Recognition of Regulator of Ribonuclease Activity B by an Antibody Fv

A tryptophan on a strand, with acidic residues nearby, is the most distinctive feature of this site on Regulator of ribonuclease activity B from Humibacillus xanthopallidus. The sequence shown may be one domain of the protein. All structures and binding effects described here were computed, and none was measured in a laboratory.

Target: MDAEHLLVFPDREAAELVAEQLEAAGLEGVRVVREALAGEDDSEAHEWAVHVRTPDEPAYAVEFLAIAERHDGWYDPHPHG

Starting Fv: VH: EVQLVESGGGLVRPGRSLRLSCTVSGFNMSSSVISWVRQAPGKGLEWISFIQSKRYGGTKEYAASVKGRFTISRDDSKNIAYLQMNSLKTEDTAVYYCTRGPKLRIFGLRMMFFDVWGQGTTVTVSS VL: DIQMTQSPSSLSASVGDRVTITCRTSQDSNIRIAWYQQKPGKAPKLLIFDNKYLMTGVPSRFSGSGSGTVFTLTISSLQPEDFAAYYCQQMGPSFLTFGQGTRLEIK

Predicted structure:
């Protein structure tokens, strides 16, 4: 059973760097999408979401939380609810 | 290695002030949420305050028990966060922990929890 | 304010026992829970975030579950090093609060 994950970054360069690292690690479904900031009212500020699909294993959530922290980003383990 | 080290605890009389410091290493403090949590002798954990990263507004929040008396601040260039404690009361006697809050969102809502803790510094308020 | 109530407040158990600690919230909304372990004289250690995700290095005998207003921490086969205090913590979306704690003692 696969799980979907979202890592969200303040700039495109961080998102693309993380996406490249996840692809190099062999993860699937990796893509970068531009999004408006959640909970922010700043039209100049956009977030860059990295989507990734993994087996449904709890260790991925901890790994992605750490990756987001290192790159000044946020992790969402429930992007679809 | 990720570390937070608290300092500045001690014995003070009621009504006096004390400033705690939290020195961080091994991570980028400027992008992190820093919090203070305390534990009175023999009691449970009580969240006191957090300060958001500058990127996300530097917002400060306080527990009702300390609001108006305590002030949290940060100096990212020195990798230090502070807790200024004014008008200390005997019920402020506790071990004070500095903590890091990872950045987690669920449905756009920012979550707060504490993945790295310092060793704590003891504040004793007694006459 | 969301209040977090843990049960039991204290518990005696033997090595090898299955132990369950419960955390109940005062409101039925999108509550997410973190769990902490604290050994005497030490800082708390984060075990679980978002109800069920084990932090790196936490033994697999620990698990978290629950939704709505009731959340559990389970230790499937208690080990000597597991005798500690355990705290649940509401992560969001409301005020930050900890449960009052559960003290797990050796029988």
């Amino acid at each position: 059973m696969d799980a979907e994950h979202l890592l969200v970054f303040p700039d495109r360069e961080a998102a693309e760097l993380v996406a490249e690292q996840l692809e190099a690690a062999g993860l699937e479904g990796v893509r970068v999408v531009r999004e408006a900031l959640a909970g922010e009212d700043d039209s100049e500020a956009h977030e860059w979401a990295v989507h990734v699909r993994t087996p449904d294993e709890p260790a991925y959530a901890v790994e992605f939380l750490a990756i987001a922290e290192r790159h000044d980003g946020w992790y969402d383990p429930h992007p679809h609810g | 290695e990720v570390q937070l080290v608290e300092s500045g605890g001690g014995l003070v009389r009621p009504g006096r002030s004390l400033r705690l410091s939290c020195t961080v290493s091994g991570f980028n403090m400027s992008s992190s949420v820093i919090s203070w949590v305390r534990q009175a002798p023999g009691k449970g954990l009580e969240w006191i305050s957090f300060i958001q990263s500058k990127r996300y507004g530097g917002t400060k929040e306080y527990a009702a028990s300390v609001k108006g008396r305590f002030t949290i601040s940060r100096d990212d260039s020195k990798n230090i966060a502070y807790l200024q404690m004014n008008s200390l009361k005997t019920e402020d006697t506790a071990v004070y922990y500095c903590t890091r809050g990872p950045k987690l969102r669920i449905f756009g809502l920012r979550m707060m929890f504490f993945d790295v803790w310092g060793q704590g510094t003891t504040v004793t308020v007694s006459s | 304010d969301i209040q977090m109530t843990q049960s039991p407040s204290s518990l005696s158990a033997s090595v090898g026992d299955r132990v369950t600690i419960t955390c109940r919230t005062s409101q039925d909304s999108n509550i997410r829970i973190a769990w902490y372990q604290q050994k005497p004289g030490k800082a708390p250690k984060l075990l679980i975030f978002d109800n069920k995700y084990l932090m790196t290095g936490v033994p697999s005998r620990f698990s978290g579950s629950g939704s709505g207003t009731v959340f559990t921490l389970t230790i499937s086969s208690l080990q000597p090093e597991d005798f500690a205090a355990y705290y649940c913590q509401q992560m969001g979306p409301s005020f930050l609060t900890f449960g009052q704690g559960t003290r797990l003692e050796i029988k």

Numbering is sequential along each chain. Antibody residues are marked VH or VL, and unmarked residues belong to the target. In the starting model, CDR-H3 paired its backbone with Tyr75, beside Trp74, while VL covered a helix at Pro58, Ala61, Val62 and Leu65. Each mutant was made from, and compared with, the baseline, meaning the best design so far.

1. VL D50P replaced a CDR-L2 aspartate that hydrogen-bonded to His78. The mutant was inferior by the score and was set aside. Proline made no lasting target contact, although the backbone of VH Phe107 and VH Gly108 gained bonds to Asp76, and the former also to His78. The missing side-chain bond or the strain of a rigid ring in the loop may have outweighed these additions.

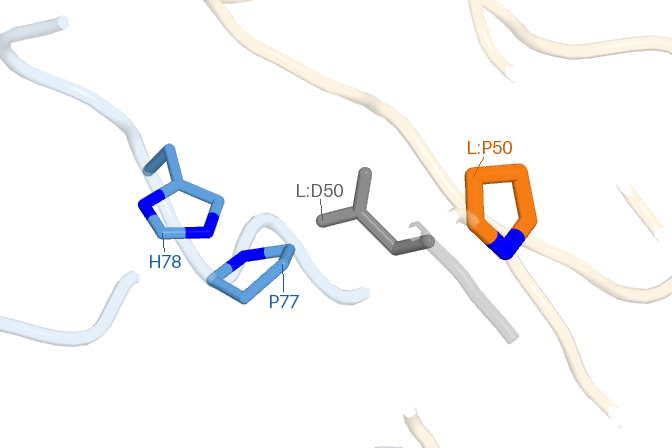
VL D50P near Pro77 and His78, with the old side chain in gray, the new one in orange and target residues in blue. Each close-up shows one of several predicted models, with close polar atoms joined by dashes; the description keeps to bonds found in a majority of the models.

2. VH R55N and VH P102L were made together, where the CDR-H2 arginine had rested on Pro10 and the CDR-H3 proline on Leu65. The pair outperformed in silico and became the baseline. VH Asn55 kept Pro10 and hydrogen-bonded to Asp72, while VH Leu102 lay against both Leu65 and Glu69. VH Ser53 and VH Tyr56 also engaged Asp72, though VH Leu104 left Leu65 and VH Lys103 lost its backbone bond to Glu69. A closer fit around the aspartate and along the helix is plausible, but neither replacement can be credited alone.

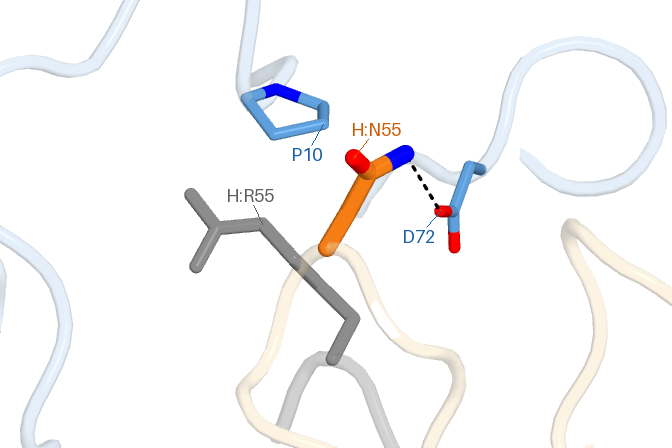
VH R55N with Pro10 and Asp72.

3. VH R110K exchanged a CDR-H3 arginine that lay on Trp74 and formed a salt bridge with Glu47. The score was essentially unchanged, and arginine stayed. Lysine retained the ring contact without the salt bridge, and VH Tyr56 lost its hydrogen bond to Trp74. Apparently neither polar interaction mattered much here.

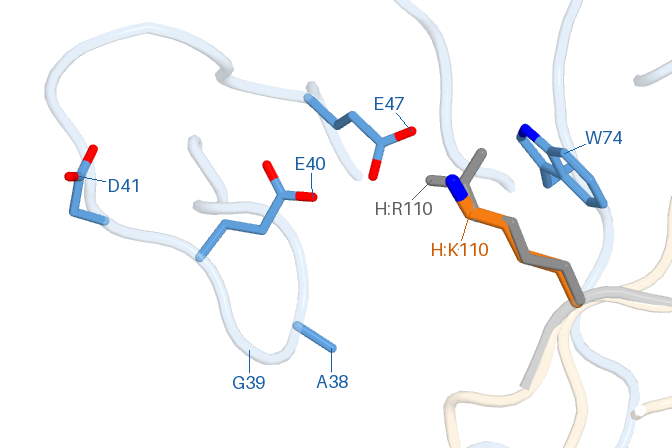
VH R110K with Trp74, Glu47 and the stretch from Ala38 to Asp41.

4. VH Q52F altered a CDR-H2 glutamine that only grazed Trp74. The result was a predicted gain, and the replacement was carried forward. Phenylalanine settled against the tryptophan, probably because its flat, nonpolar ring covered the indole better than a flexible amide could.

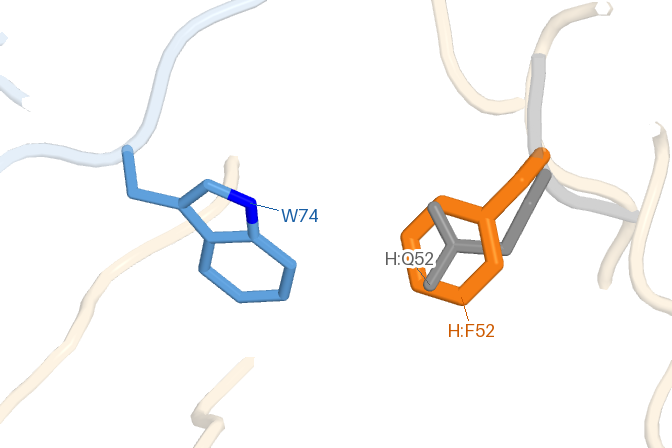
VH Q52F beside Trp74.

5. VH S32A removed the CDR-H1 hydroxyl that hydrogen-bonded to Glu69. The mutant was level with the baseline in silico, so serine remained. Alanine had no persistent contact, which suggested that the bond had been worth little, perhaps because water could serve the glutamate equally well.

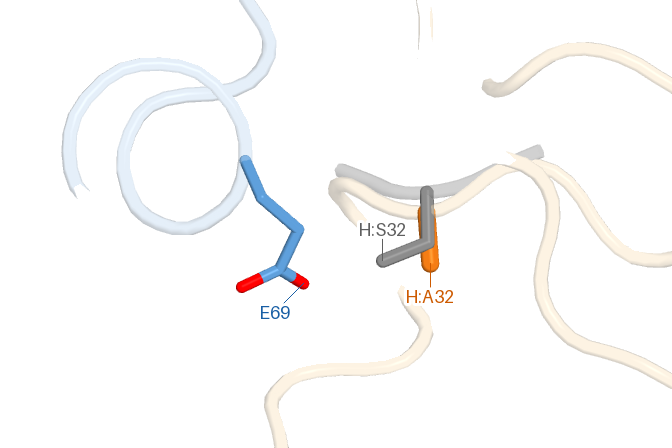
VH S32A beside Glu69.

6. VH S53G deleted the CDR-H2 side chain that hydrogen-bonded to Asp72. A predicted loss followed, and the mutant was discarded. Glycine no longer held the target, although VH Asn55 now lay against Asp72. The hydroxyl may have been well placed for this carboxylate, and glycine may also have loosened the loop.

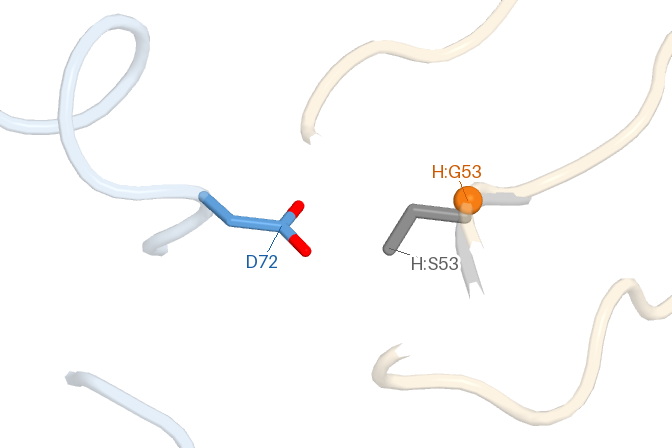
VH S53G beside Asp72.

7. VH K103Q changed a CDR-H3 lysine that formed a salt bridge with Asp72, lay over Gly73 and Trp74, and paired its backbone with Tyr75. The mutant underperformed by a wide margin in silico and was dropped. Glutamine merely brushed Leu65, Trp74 and Tyr75, and both VH Phe52 and VH Tyr56 lost hold of Trp74. Removing the positive charge seems to have unsettled the neighbouring contacts as well.

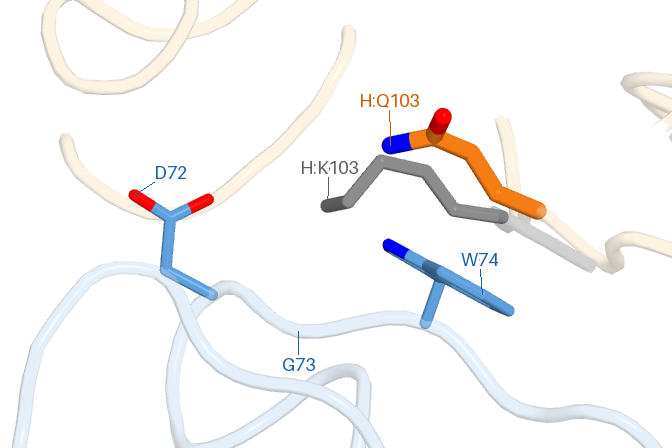
VH K103Q with Asp72, Gly73 and Trp74.

8. VH K103R was combined with VH L104F, replacing the same lysine and the adjacent leucine, which touched Tyr75. There was no clear predicted change, and neither was kept. Arginine preserved the lysine's contacts, salt bridge included, and added a bond to the Asp72 backbone, while phenylalanine reached both Tyr75 and Pro77. VH Arg105 switched its salt bridge from Glu47 to Asp76, and VL Asp50 lost its bond to His78. Another long cation thus appeared acceptable at VH 103, at least in this pairing.

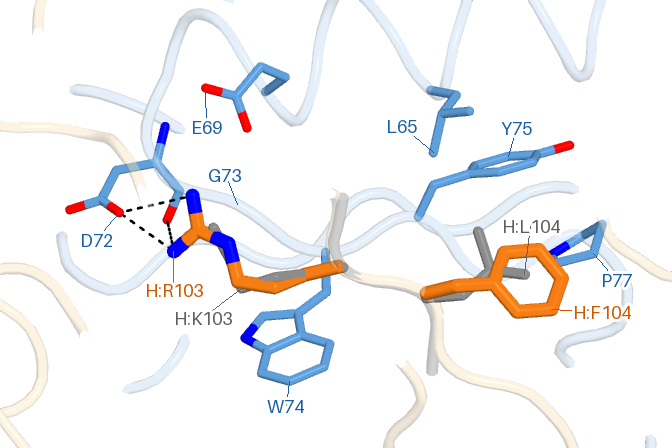
VH K103R and VH L104F with Leu65, Glu69, Pro77 and the segment from Asp72 to Tyr75.

9. VL F95S replaced a CDR-L3 phenylalanine that had no regular contact with the target. The score barely moved, and the baseline stood. Serine also stayed out of contact, as expected for a position away from the interface.

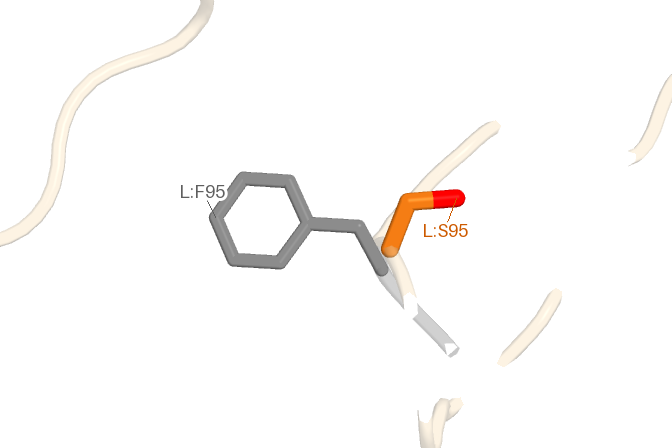
VL F95S, with no target residue near enough to be drawn.

10. VH F107Q altered a CDR-H3 ring that rested on Gly81, the last residue of the target chain. The mutant was comparable by the score and was not adopted. Glutamine bonded to the backbone of His78 and Pro79, and through its own backbone to Asp76. Trading nonpolar contact for hydrogen bonds may have been an even exchange at this probably mobile terminus.

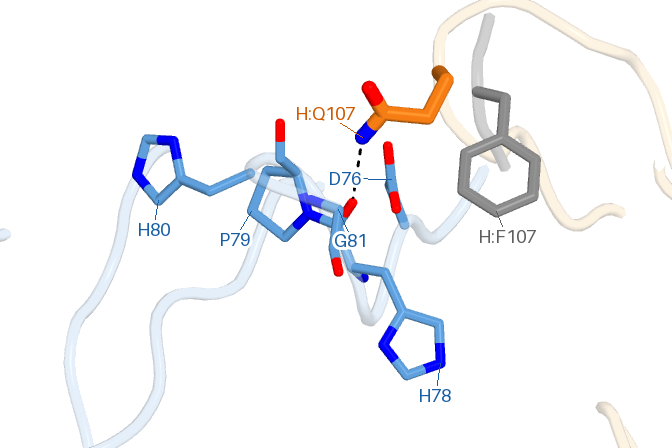
VH F107Q with Asp76 and the segment from His78 to Gly81.

11. VH F113V shortened a CDR-H3 side chain that leaned on Leu65. This mutant was superior by the score and became the baseline. Valine itself made no sustained target contact, but VH Leu104 moved from Tyr75 back onto Leu65. The smaller residue may have made room for a better fit between the loop and the helix.

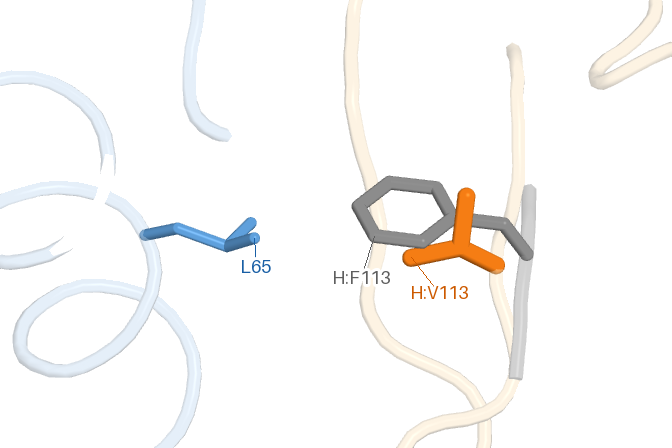
VH F113V near Leu65.

12. VH S31L and VL G92D changed a CDR-H1 serine that touched Asp72 and a CDR-L3 glycine that was out of steady contact. The pair was neutral in silico and was left behind. Leucine still touched Asp72, and the new aspartate found no target partner. The extra bulk and charge apparently had little to act on.

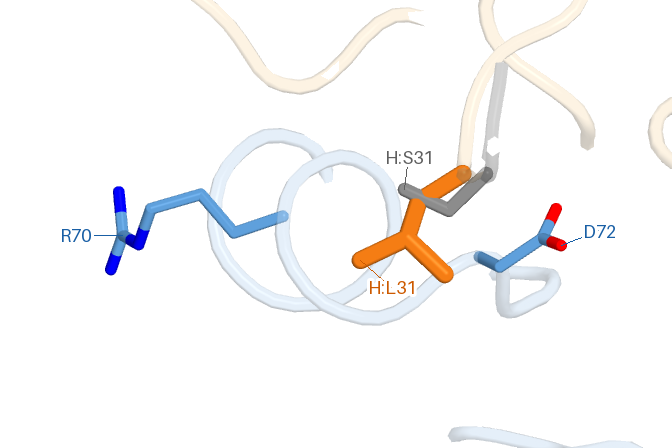
VH S31L with Arg70 and Asp72.

13. VH S32A was paired with VH K103I, removing the hydroxyl bonded to Glu69 and the lysine that engaged Asp72, Trp74 and Tyr75. The predicted loss was large, and the baseline was retained. Alanine scarcely reached Glu69. Isoleucine kept the Trp74 contact and the backbone pairing but not the salt bridge, and VH Phe52 left Trp74. VH Leu104 gained Pro77 and VH Arg110 gained a salt bridge to Glu44. Since VH S32A had been neutral on an earlier baseline, the missing charge at VH 103 was the likelier cause, in agreement with the glutamine mutant.

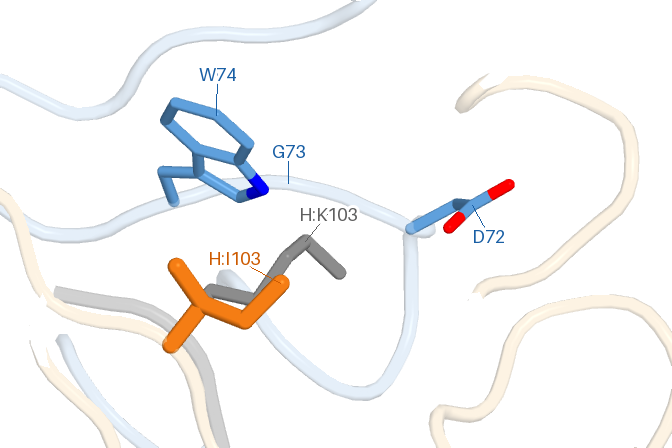
VH K103I with Asp72, Gly73 and Trp74.

14. VH R100H replaced a CDR-H3 arginine that lay against Glu69 and formed a salt bridge with it. The mutant scored about the same, so arginine was kept. Histidine maintained the contact and supplied a hydrogen bond, suggesting that this glutamate did not require a fully charged partner.

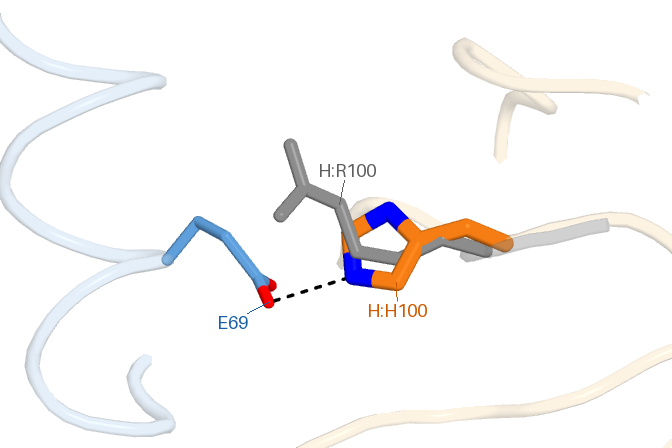
VH R100H beside Glu69.

15. VH Y56L exchanged a CDR-H2 tyrosine that touched Pro10, Asp72 and Trp74 and hydrogen-bonded to the last two. No appreciable gain or loss was predicted, and tyrosine stayed. Leucine kept Pro10 and Asp72 but not Trp74. VH Asn55 lost its contacts with Pro10 and Asp72, while VH Lys103 gained a bond to the Gly73 backbone. The contacts do not readily explain why so many losses cost so little.

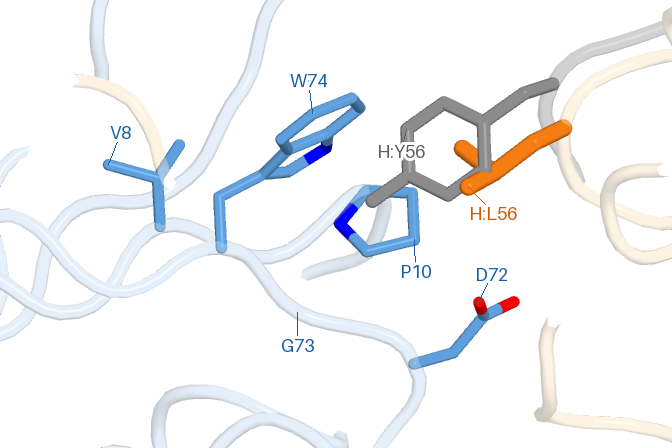
VH Y56L with Val8, Pro10, Asp72, Gly73 and Trp74.

16. VH I106R and VH R110Q altered two CDR-H3 residues, the first lying on Pro77 and His78 and the second on Trp74. The mutant matched the baseline in silico and was not carried forward. Both new side chains preserved those contacts, and VH Arg106 added a salt bridge to Asp76. His78 lost its bonds to VL Arg32 and VL Asp50 but gained one to VL Tyr53, and VH Phe107 left Gly81. These changes may have cancelled out.

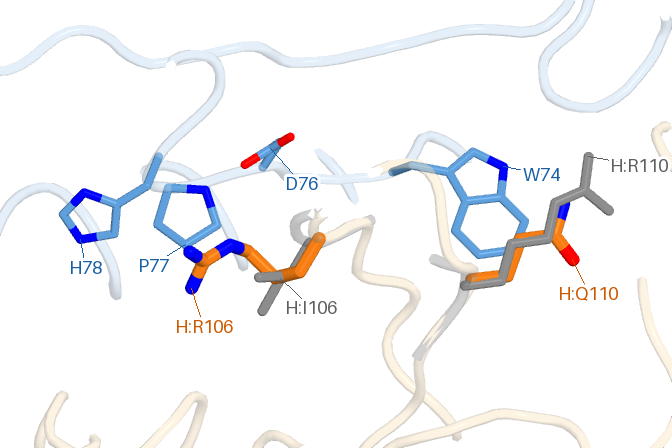
VH I106R and VH R110Q with Trp74, Asp76, Pro77 and His78.

The best design was mutant 11, which carried VH Q52F, R55N, P102L and F113V with VL unchanged. It was far superior to the starting Fv by the score, and its interface was predicted with confidence.

Final Fv: VH: EVQLVESGGGLVRPGRSLRLSCTVSGFNMSSSVISWVRQAPGKGLEWISFIFSKNYGGTKEYAASVKGRFTISRDDSKNIAYLQMNSLKTEDTAVYYCTRGLKLRIFGLRMMVFDVWGQGTTVTVSS VL: DIQMTQSPSSLSASVGDRVTITCRTSQDSNIRIAWYQQKPGKAPKLLIFDNKYLMTGVPSRFSGSGSGTVFTLTISSLQPEDFAAYYCQQMGPSFLTFGQGTRLEIK

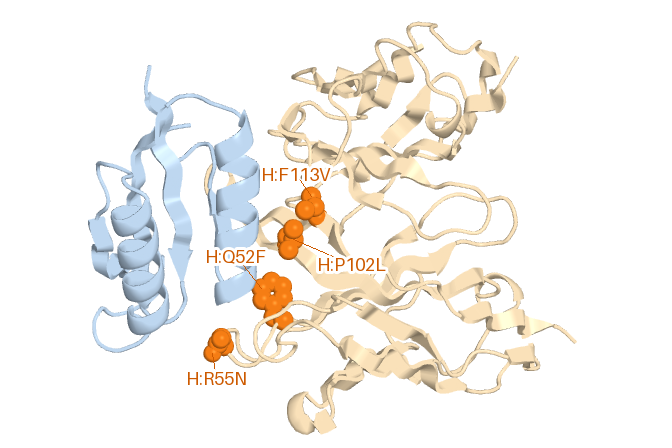
The final complex, with the target in pale blue, the Fv in pale orange and side chains that differ from the start as orange spheres.

The predictions favored a binder centred on Asp72 and Trp74. Asp72 was best served by a long cation at VH 103 and a hydroxyl at VH 53, and Trp74 by an aromatic ring at VH 52. VH Asn55 and VH Leu102 were favored as a pair. Along the helix, the preferred arrangement placed leucines at VH 102 and VH 104 against Leu65, with the smaller valine at VH 113. The backbone pairing of VH Lys103 and VH Arg105 with Tyr75, the salt bridge from VH Arg105 to Glu47, and the helix contacts of VL Phe49 and VL Tyr53 completed the modelled interface, although their individual worth was not tested.

The predictions argued most strongly against an uncharged residue at VH 103, and also against glycine at VH 53 and proline at VL 50. The last may reflect proline itself, since the bond from VL Asp50 to His78 vanished in other mutants without a net penalty. The individual polar contacts to Glu69 tolerated change, and extra bonds around Asp76 and the target's tail brought no predicted gain.